Design review of a minibinder against a MarR family regulator

The target was a MarR family winged helix-turn-helix transcriptional regulator from Actinoalloteichus, and the sequence used may be only one domain of it.

Target sequence: MPLDVAVGARAVSAEPWVMWETLIAAVQRWTVQPADALRNCHGISVYDYRLLRLLARAPQPMRKAIANTALDLPPRSLDHSVVRLADRGYLTVTGRGSGKRLALTDLGIEFLEAVVETLRSATADSLAGTSLAPGDRAVLISLLNRLRR

Starting design: SLYRRYYQDIVDKIGELERRARRSADGSGRSRRRAEAFRSLRRIGRSLLRNDAPDEAFERFLDLYEDLTD

Backbone model:
């Protein structure tokens, strides 16, 4: 008789909408410190970071259409990030309209490295007040990846 | 390839776009044709990943994706 299964099967979190609400609340709470660090230390948004990170892990130049759908940002947020980051010399834009291509500059790569160091510290600080063990993090990452696929 | 995770993420996104197209409220054959196109493109991307294709093959895949989403 699977005692642990029987006891756990009655958890409130079994409902899909409860899981969705819990995830939203956790994300909102967890992202405050990293977002503040990005703004205060580097003058960028989480969306700016996501674009830089995407470009860094992809063959370049990247089709803007790919960035647009891969990032799934709020309306016009991609265009704002592209303009802001290009103005600072972190990326270049070539082509026009739907044929636009995006690429990191050497300065952009160096900037992203500094940003990542900031995020390592800020995310560690954000988790320091929780009871999540390292094993819990691995399980959570696995479950979230399954949810994304 | 160094970019395997990136290509996998794109393939997964195409799956999401297929599902979104199938649920479209527009009710037209256009939405169904888009869903079938995404399904076909996803199959191509998965085959490229399975076969560890060179980046040149993925460039053509991304061209098709760009055309489909344009």
């Amino acid at each position: 008789m699977p005692l642990d299964v029987a006891v756990g099967a009655r958890a409130v979190s079994a409902e899909p909408w409860v899981m969705w609400e819990t995830l939203i609340a956790a994300v909102q709470r967890w992202t405050v410190q990293p977002a503040d660090a990005l703004r205060n230390c580097h003058g960028i948004s989480v969306y700016d970071y996501r674009l830089l990170r995407l470009l860094a892990r992809a063959p370049q130049p990247m089709r803007k259409a790919i960035a647009n759908t891969a990032l799934d940002l709020p309306p016009r947020s991609l265009d704002h990030s592209v303009v802001r980051l290009a103005d600072r010399g972190y990326l270049t834009v070539t082509g026009r309209g739907s044929g636009k291509r995006l690429a990191l500059t050497d300065l952009g790569i160096e900037f992203l490295e500094a940003v990542v160091e900031t995020l390592r510290s800020a995310t560690a600080d954000s988790l320091a007040g929780t009871s999540l063990a390292p094993g819990d993090r691995a399980v959570l990452i696995s479950l979230l990846n399954r949810l994304r696929r | 390839s160094l970019y395997r995770r990136y290509y996998q993420d794109i393939v997964d996104k195409i799956g999401e776009l297929e599902r979104r197209a199938r649920r479209s409220a527009d009710g037209s054959g256009r939405s169904r044709r888009r869903a079938e196109a995404f399904r076909s493109l996803r199959r191509i991307g998965r085959s490229l990943l399975r076969n560890d294709a060179p980046d040149e093959a993925f460039e053509r895949f991304l061209d098709l994706y760009e055309d489909l989403t344009d």

All structures and changes in binding described here were computed, and none was measured.

The 70-residue starting design met the target with its first and third helices. On helix 1, Tyr3 lay against target Arg57, Ala58 and Pro59, while Tyr6 covered target Leu54, Ala58, Pro59, Met62 and Ile66. Binder Ile10, Leu62 and Tyr65 also gathered around target Ile66. Salt bridges ran from the binder's acidic residues to target Arg63, Arg148 and Arg149, and from its Lys13 and Arg20 to target Asp72. Each variant was compared with its parent, the best design up to that point, and every replacement was in the binder.

Variant 1. On this prediction, Phe58 to Tyr would make binding much weaker. Neither side chain at this helix 3 position kept in contact with the target, yet Tyr6 lost target Ile66 and Leu62 lost its packing against target Arg63. The added hydroxyl may have disturbed how the binder's helices fitted together. The starting design remained the parent.

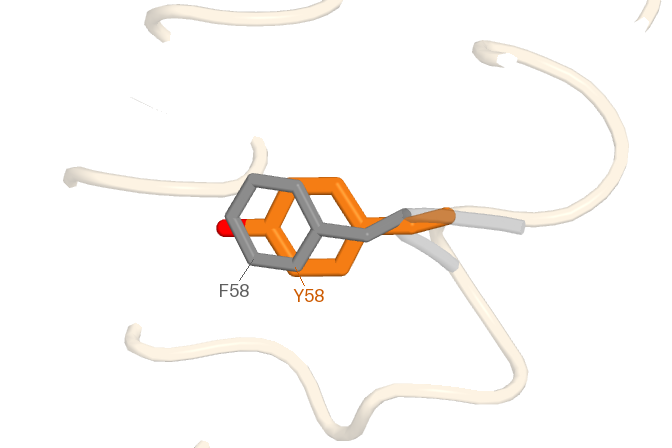
Phe58 to Tyr, with no target residue near enough to draw; close-ups show the old side chain in gray, the new in orange and target residues in blue. The close-ups each come from a single predicted structure, whose polar contacts are dashed; only those that persist from model to model count as bonds in the text.

Variant 2. Replacing Lys13 with Tyr and Glu66 with Met severely compromised predicted affinity, and the complex could not be modelled reliably. Lys13 had rested on target Thr69 and paired with Asp72, while Glu66, on helix 3, had paired with target Arg63. Neutral side chains could preserve neither salt bridge, though the cost of each replacement could not be separated.

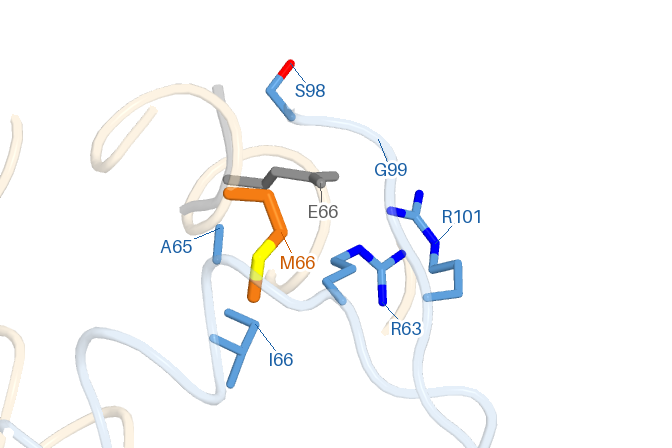
Glu66 to Met near target Arg63 and Arg101, laid onto the parent's pose.

Variant 3. Tyr6 to Phe with Asp9 to Val was predicted to improve binding. Phe6 covered the same largely nonpolar patch as the tyrosine, suggesting that the hydroxyl was dispensable. Val9 gave up the salt bridges to target Arg148 and Arg149 and made no lasting contact. Elsewhere, Ile10 gained target Ala70 and Tyr65 gained target Ala65. Closer nonpolar packing may have outweighed the lost charge pairs, but neither replacement could be credited alone. This variant became the parent.

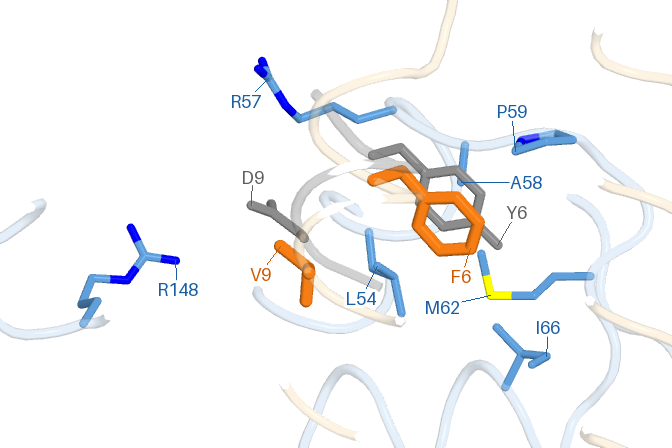
Tyr6 to Phe and Asp9 to Val, with target Leu54, Pro59, Met62, Ile66 and Arg148.

Variant 4. With Lys13 to Gly and Leu62 to Gly, predicted affinity fell far below the parent's, and no dependable binding arrangement emerged. Lys13 had engaged target Thr69 and Asp72, and Leu62 had lain against target Arg63 and Ile66. Glycine removed those side chains and may also have loosened both helices, since it favors a flexible backbone.

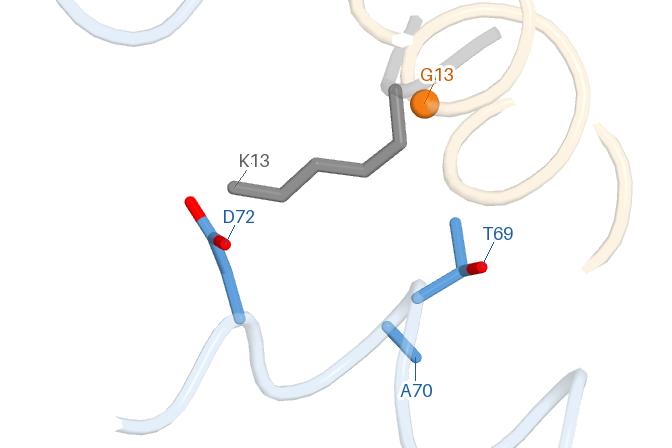
Lys13 to Gly beside target Thr69, Ala70 and Asp72.

Variant 5. By this calculation, Phe6 to Arg would make binding much weaker. The binder's position on the target became uncertain. A flexible, charged side chain was presumably a poor substitute for a flat ring on the patch formed by target Leu54, Ala58, Pro59, Met62 and Ile66, especially with target Arg57 nearby.

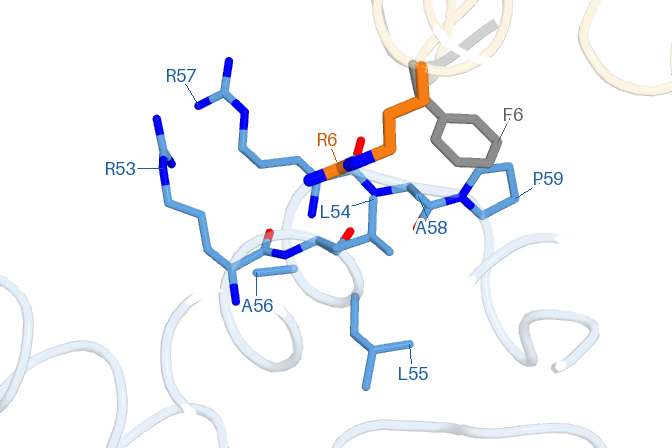
Phe6 to Arg near target Leu54, Arg57 and Pro59, superimposed on the parent's pose.

Variant 6. The combination of Leu62 to Lys and Glu66 to Pro sharply reduced computed affinity, leaving no credible model of the complex. Lysine put a positive charge where leucine had touched target Arg63 and Ile66. Proline removed the acid that paired with target Arg63 and Arg101, and it lacks the backbone NH that a helix needs. Either could have been responsible.

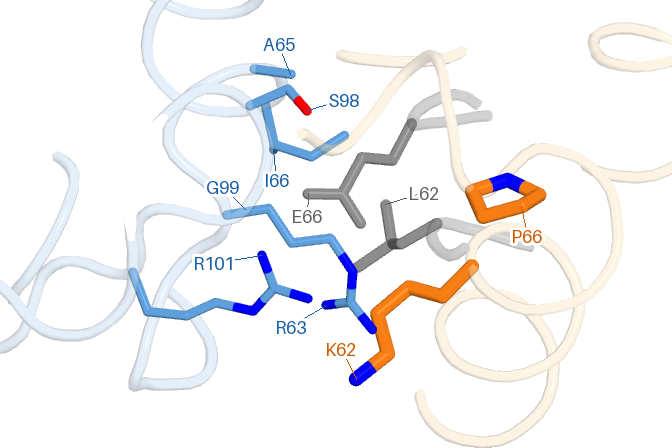
Leu62 to Lys and Glu66 to Pro near target Arg63, Ile66 and Arg101, laid onto the parent's pose.

Variant 7. Tyr3 to Leu with Leu62 to Asp was expected to impair binding greatly, and the binder could not be placed with confidence. Tyr3 had spread its ring over target Arg57, Ala58 and Pro59. Aspartate at 62 might have seemed a partner for target Arg63, but it also brought charge toward the nonpolar Ile66. The two effects were not isolated.

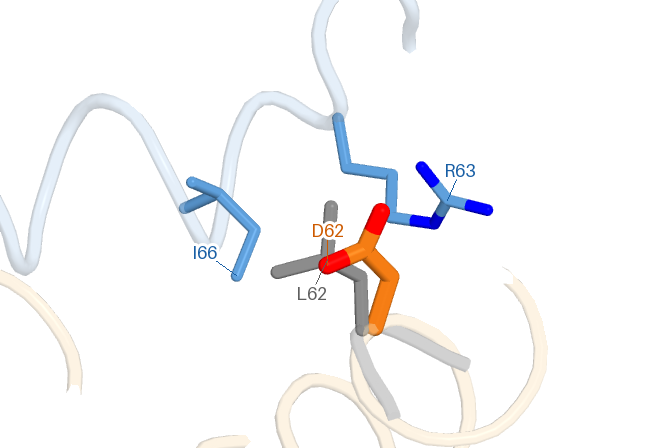
Leu62 to Asp beside target Arg63 and Ile66, shown on the parent's pose.

Variant 8. Phe6 to Arg came together with Tyr65 to Phe, and predicted affinity was greatly lowered, again without a reliable complex. Tyr65 had packed against target Ala65, Ile66 and Thr69 and hydrogen-bonded to Thr69, a bond that a phenylalanine ring cannot make. Because Arg6 alone had already caused a large loss, this variant revealed little about that hydroxyl.

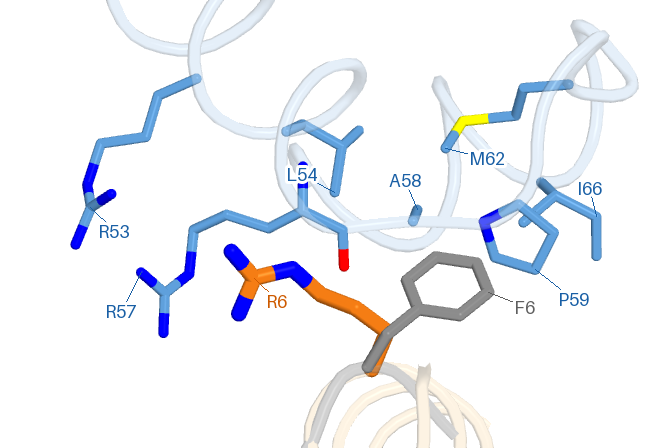
Phe6 to Arg near target Leu54, Met62 and Ile66, laid onto the parent's pose.

Variant 9. On this prediction, Tyr7 to Phe with Asp70 to Ser would weaken binding considerably. Tyr7, on helix 1, had touched target Pro59, whereas Phe7 held no contact. At the binder's C-terminus, Asp70's hydrogen bond to target Ser98 gave way to a glancing approach. Tyr3 also lost target Arg57 and Ala58, and Tyr65 lost target Ala65, suggesting that these modest replacements had together shifted the fit.

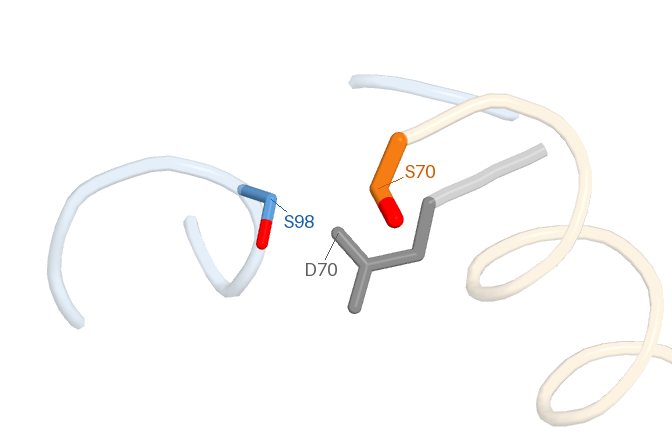
Asp70 to Ser beside target Ser98.

Variant 10. Replacing Tyr7 with Glu and Tyr65 with Met badly compromised modelled affinity, and no trustworthy placement was found. A charged side chain took the place of the ring against target Pro59. Methionine kept some nonpolar bulk for target Ala65 and Ile66, but had neither the ring nor the hydroxyl that had met Thr69. Both losses may have contributed.

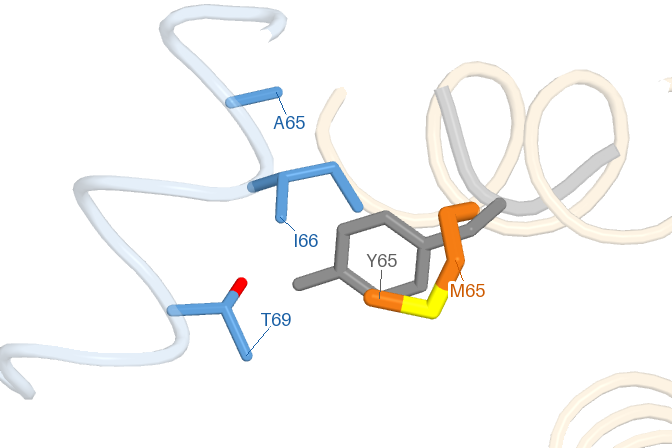
Tyr65 to Met near target Ala65, Ile66 and Thr69, superimposed on the parent's pose.

Variant 11. Leu62 to Ala was predicted to strengthen binding. Alanine still touched target Arg63 but no longer reached Ile66. Along helix 1, Leu2 gained target Ala58 and Pro59, while Tyr3 lost Arg57 and Ala58 and Tyr7 lost Pro59. The smaller side chain may have let the binder settle differently while, unlike glycine, keeping the helix firm and, unlike lysine or aspartate, adding no charge. This variant became the parent.

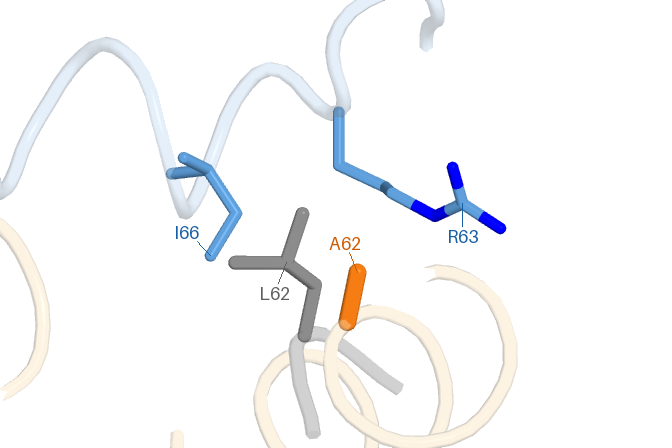
Leu62 to Ala beside target Arg63 and Ile66.

Variant 12. With Ile10 to Val and Ala62 to Lys, expected affinity dropped steeply and the complex was poorly defined. Valine shortened the side chain that had packed against target Ile66 and Ala70. Lysine again brought bulk and positive charge toward target Arg63. Repulsion was a plausible factor in both Lys62 variants, although each carried a second replacement.

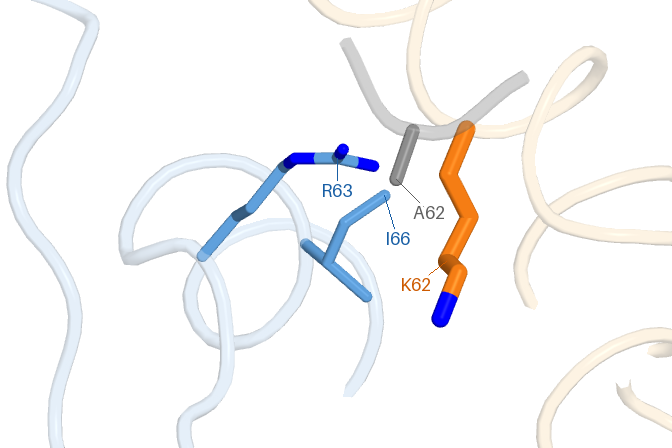
Ala62 to Lys beside target Arg63 and Ile66.

Variant 13. By this calculation, Tyr65 to Ile with Glu66 to Asn would make binding far weaker. Ile65 retained target Ile66 but lost Ala65, Thr69 and the hydrogen bond. Asn66 exchanged a salt bridge with target Arg101 for contact with Ala65 and a hydrogen bond to the backbone of Ser98, while binder Asp70 lost its own bond to Ser98. The new contacts apparently did not repay those losses.

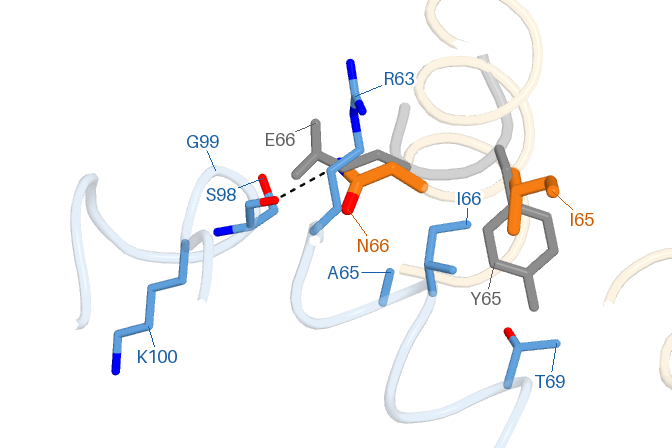
Tyr65 to Ile and Glu66 to Asn, with target Ala65, Ile66, Thr69 and Ser98.

Variant 14. The Tyr3 to His replacement heavily compromised predicted affinity. The smaller, more polar ring still lay on target Pro59, but Phe6 lost target Leu54. Meanwhile, Leu2 gained target Arg57, Lys13 gained target Ala70 and Glu66 paired with target Arg63. Poorer seating of Phe6 may have mattered, though the contacts did not clearly explain so large a loss.

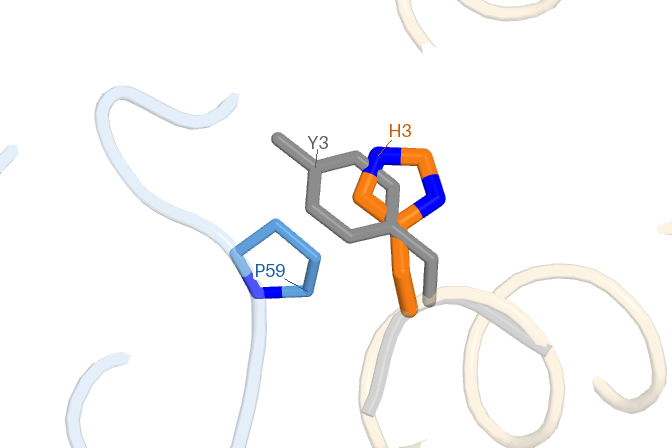
Tyr3 to His beside target Pro59.

Variant 15. Leu17 to Phe made little difference to predicted binding. Leucine, farther along helix 1, had only grazed target Thr69. Phenylalanine packed against both Thr69 and Asp72, and Lys13 regained its salt bridge to Asp72. Extra contact at this polar edge seemed to be worth little, and the parent was retained.

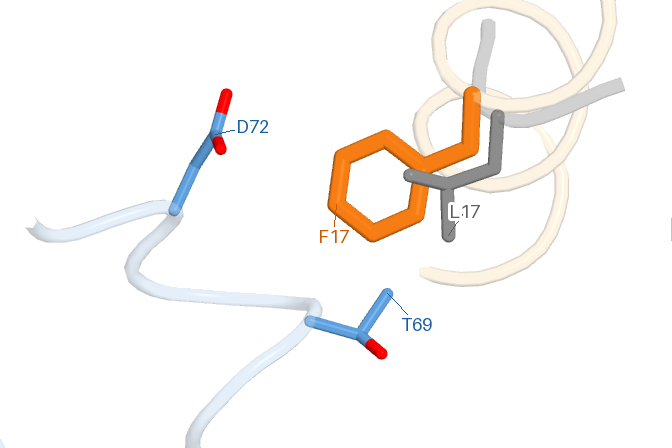
Leu17 to Phe beside target Thr69 and Asp72.

Variant 16. With Glu59 to Thr and Tyr65 to Ser, predicted affinity was lowered substantially, and the binder had no well-supported position. Glu59, on helix 3, had held target Arg63 through a salt bridge and a backbone hydrogen bond, and threonine could not supply the charge. Serine kept a hydroxyl at 65 but was probably too short to cover target Ala65, Ile66 and Thr69. Their separate effects remained unknown.

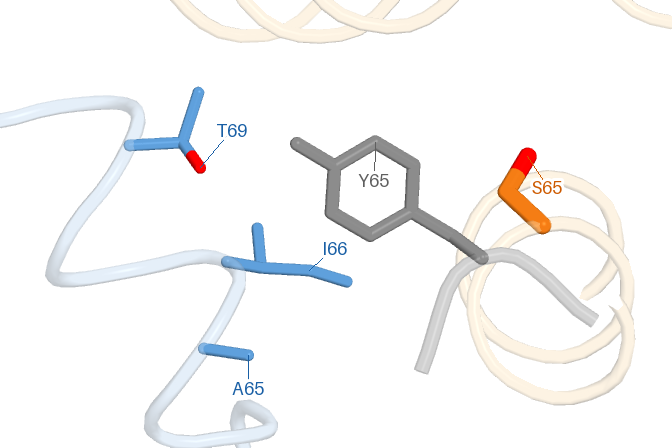
Tyr65 to Ser near target Ala65, Ile66 and Thr69, shown on the parent's pose.

Variant 17. On this prediction, Phe6 to Ser would make binding much weaker. No convincing complex was obtained. A small polar side chain could not span the patch from target Leu54 to Ile66. Together with the arginine result, this suggested that the position needed broad nonpolar coverage of the kind tyrosine and phenylalanine gave.

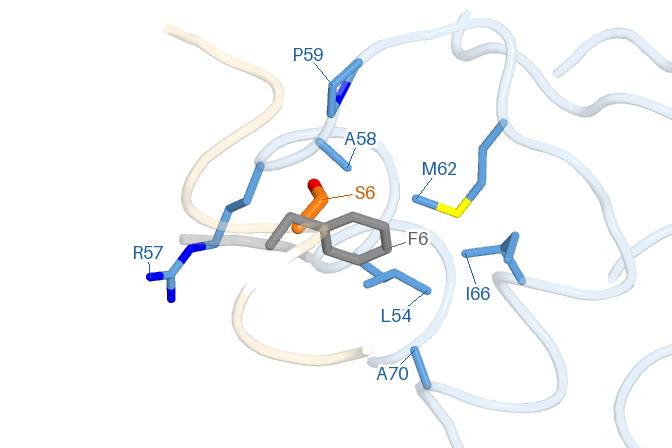
Phe6 to Ser near target Leu54, Pro59, Met62 and Ile66.

Variant 18. The Leu2 to Pro replacement greatly reduced computed affinity. Leucine had packed against target Ala58 and Pro59, whereas proline only brushed Pro59. Elsewhere, Glu66 switched from target Arg101 to Arg63, Lys13 gained target Ala70, and Glu16 moved away from the like-charged target Asp72. Proline is often tolerated at the start of a helix, so lost packing seemed the likelier cause.

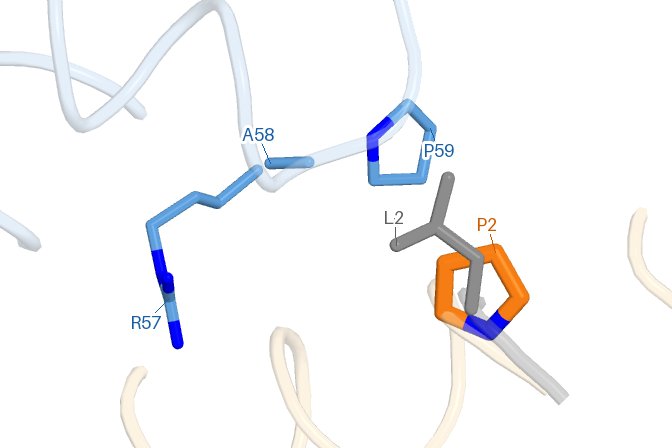
Leu2 to Pro beside target Arg57, Ala58 and Pro59.

The best design overall was variant 11, carrying Tyr6 to Phe, Asp9 to Val and Leu62 to Ala. It was predicted to bind far better than the starting design, with a confidently modelled interface.

Final design: SLYRRFYQVIVDKIGELERRARRSADGSGRSRRRAEAFRSLRRIGRSLLRNDAPDEAFERFADLYEDLTD

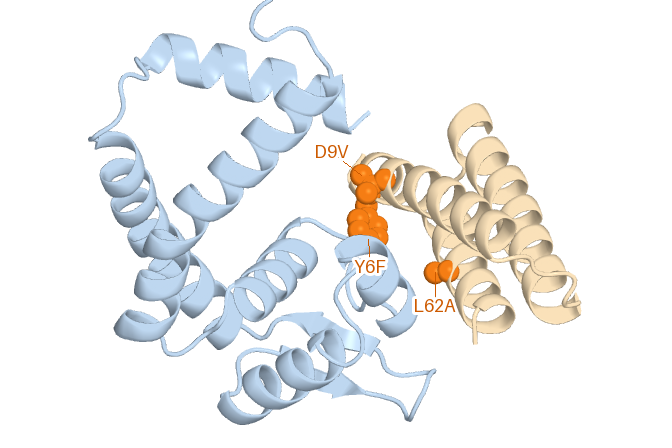
The final complex, with the target in pale blue, the binder in pale orange and side chains that differ from the start as orange spheres.

Above all, the predictions favored an aromatic ring at binder position 6, over target Leu54, Ala58, Pro59, Met62 and Ile66. Leu2 and Tyr3 extended that packing around target Pro59, and Ile10 extended it to target Ala70. At position 62, small, uncharged alanine was preferred to leucine. Tyr65 supplied both packing and a hydrogen bond to target Thr69, although it was never replaced alone.

Around this core, the favored design kept acidic residues at 59, 63 and 66 facing target Arg63 and Arg101, Asp70 at target Ser98, Lys13 on target Thr69 and Arg20 opposite target Asp72. Evidence for these came only from contacts or paired replacements. The salt bridges from position 9 were dispensable alongside Phe6, and more bulk at 17 brought no clear gain. The predictions argued against arginine or serine at 6, proline at 2, histidine at 3 and tyrosine at 58, even though that last position lay off the interface. Less certainly, they also disfavored glycine or a charged side chain at 62.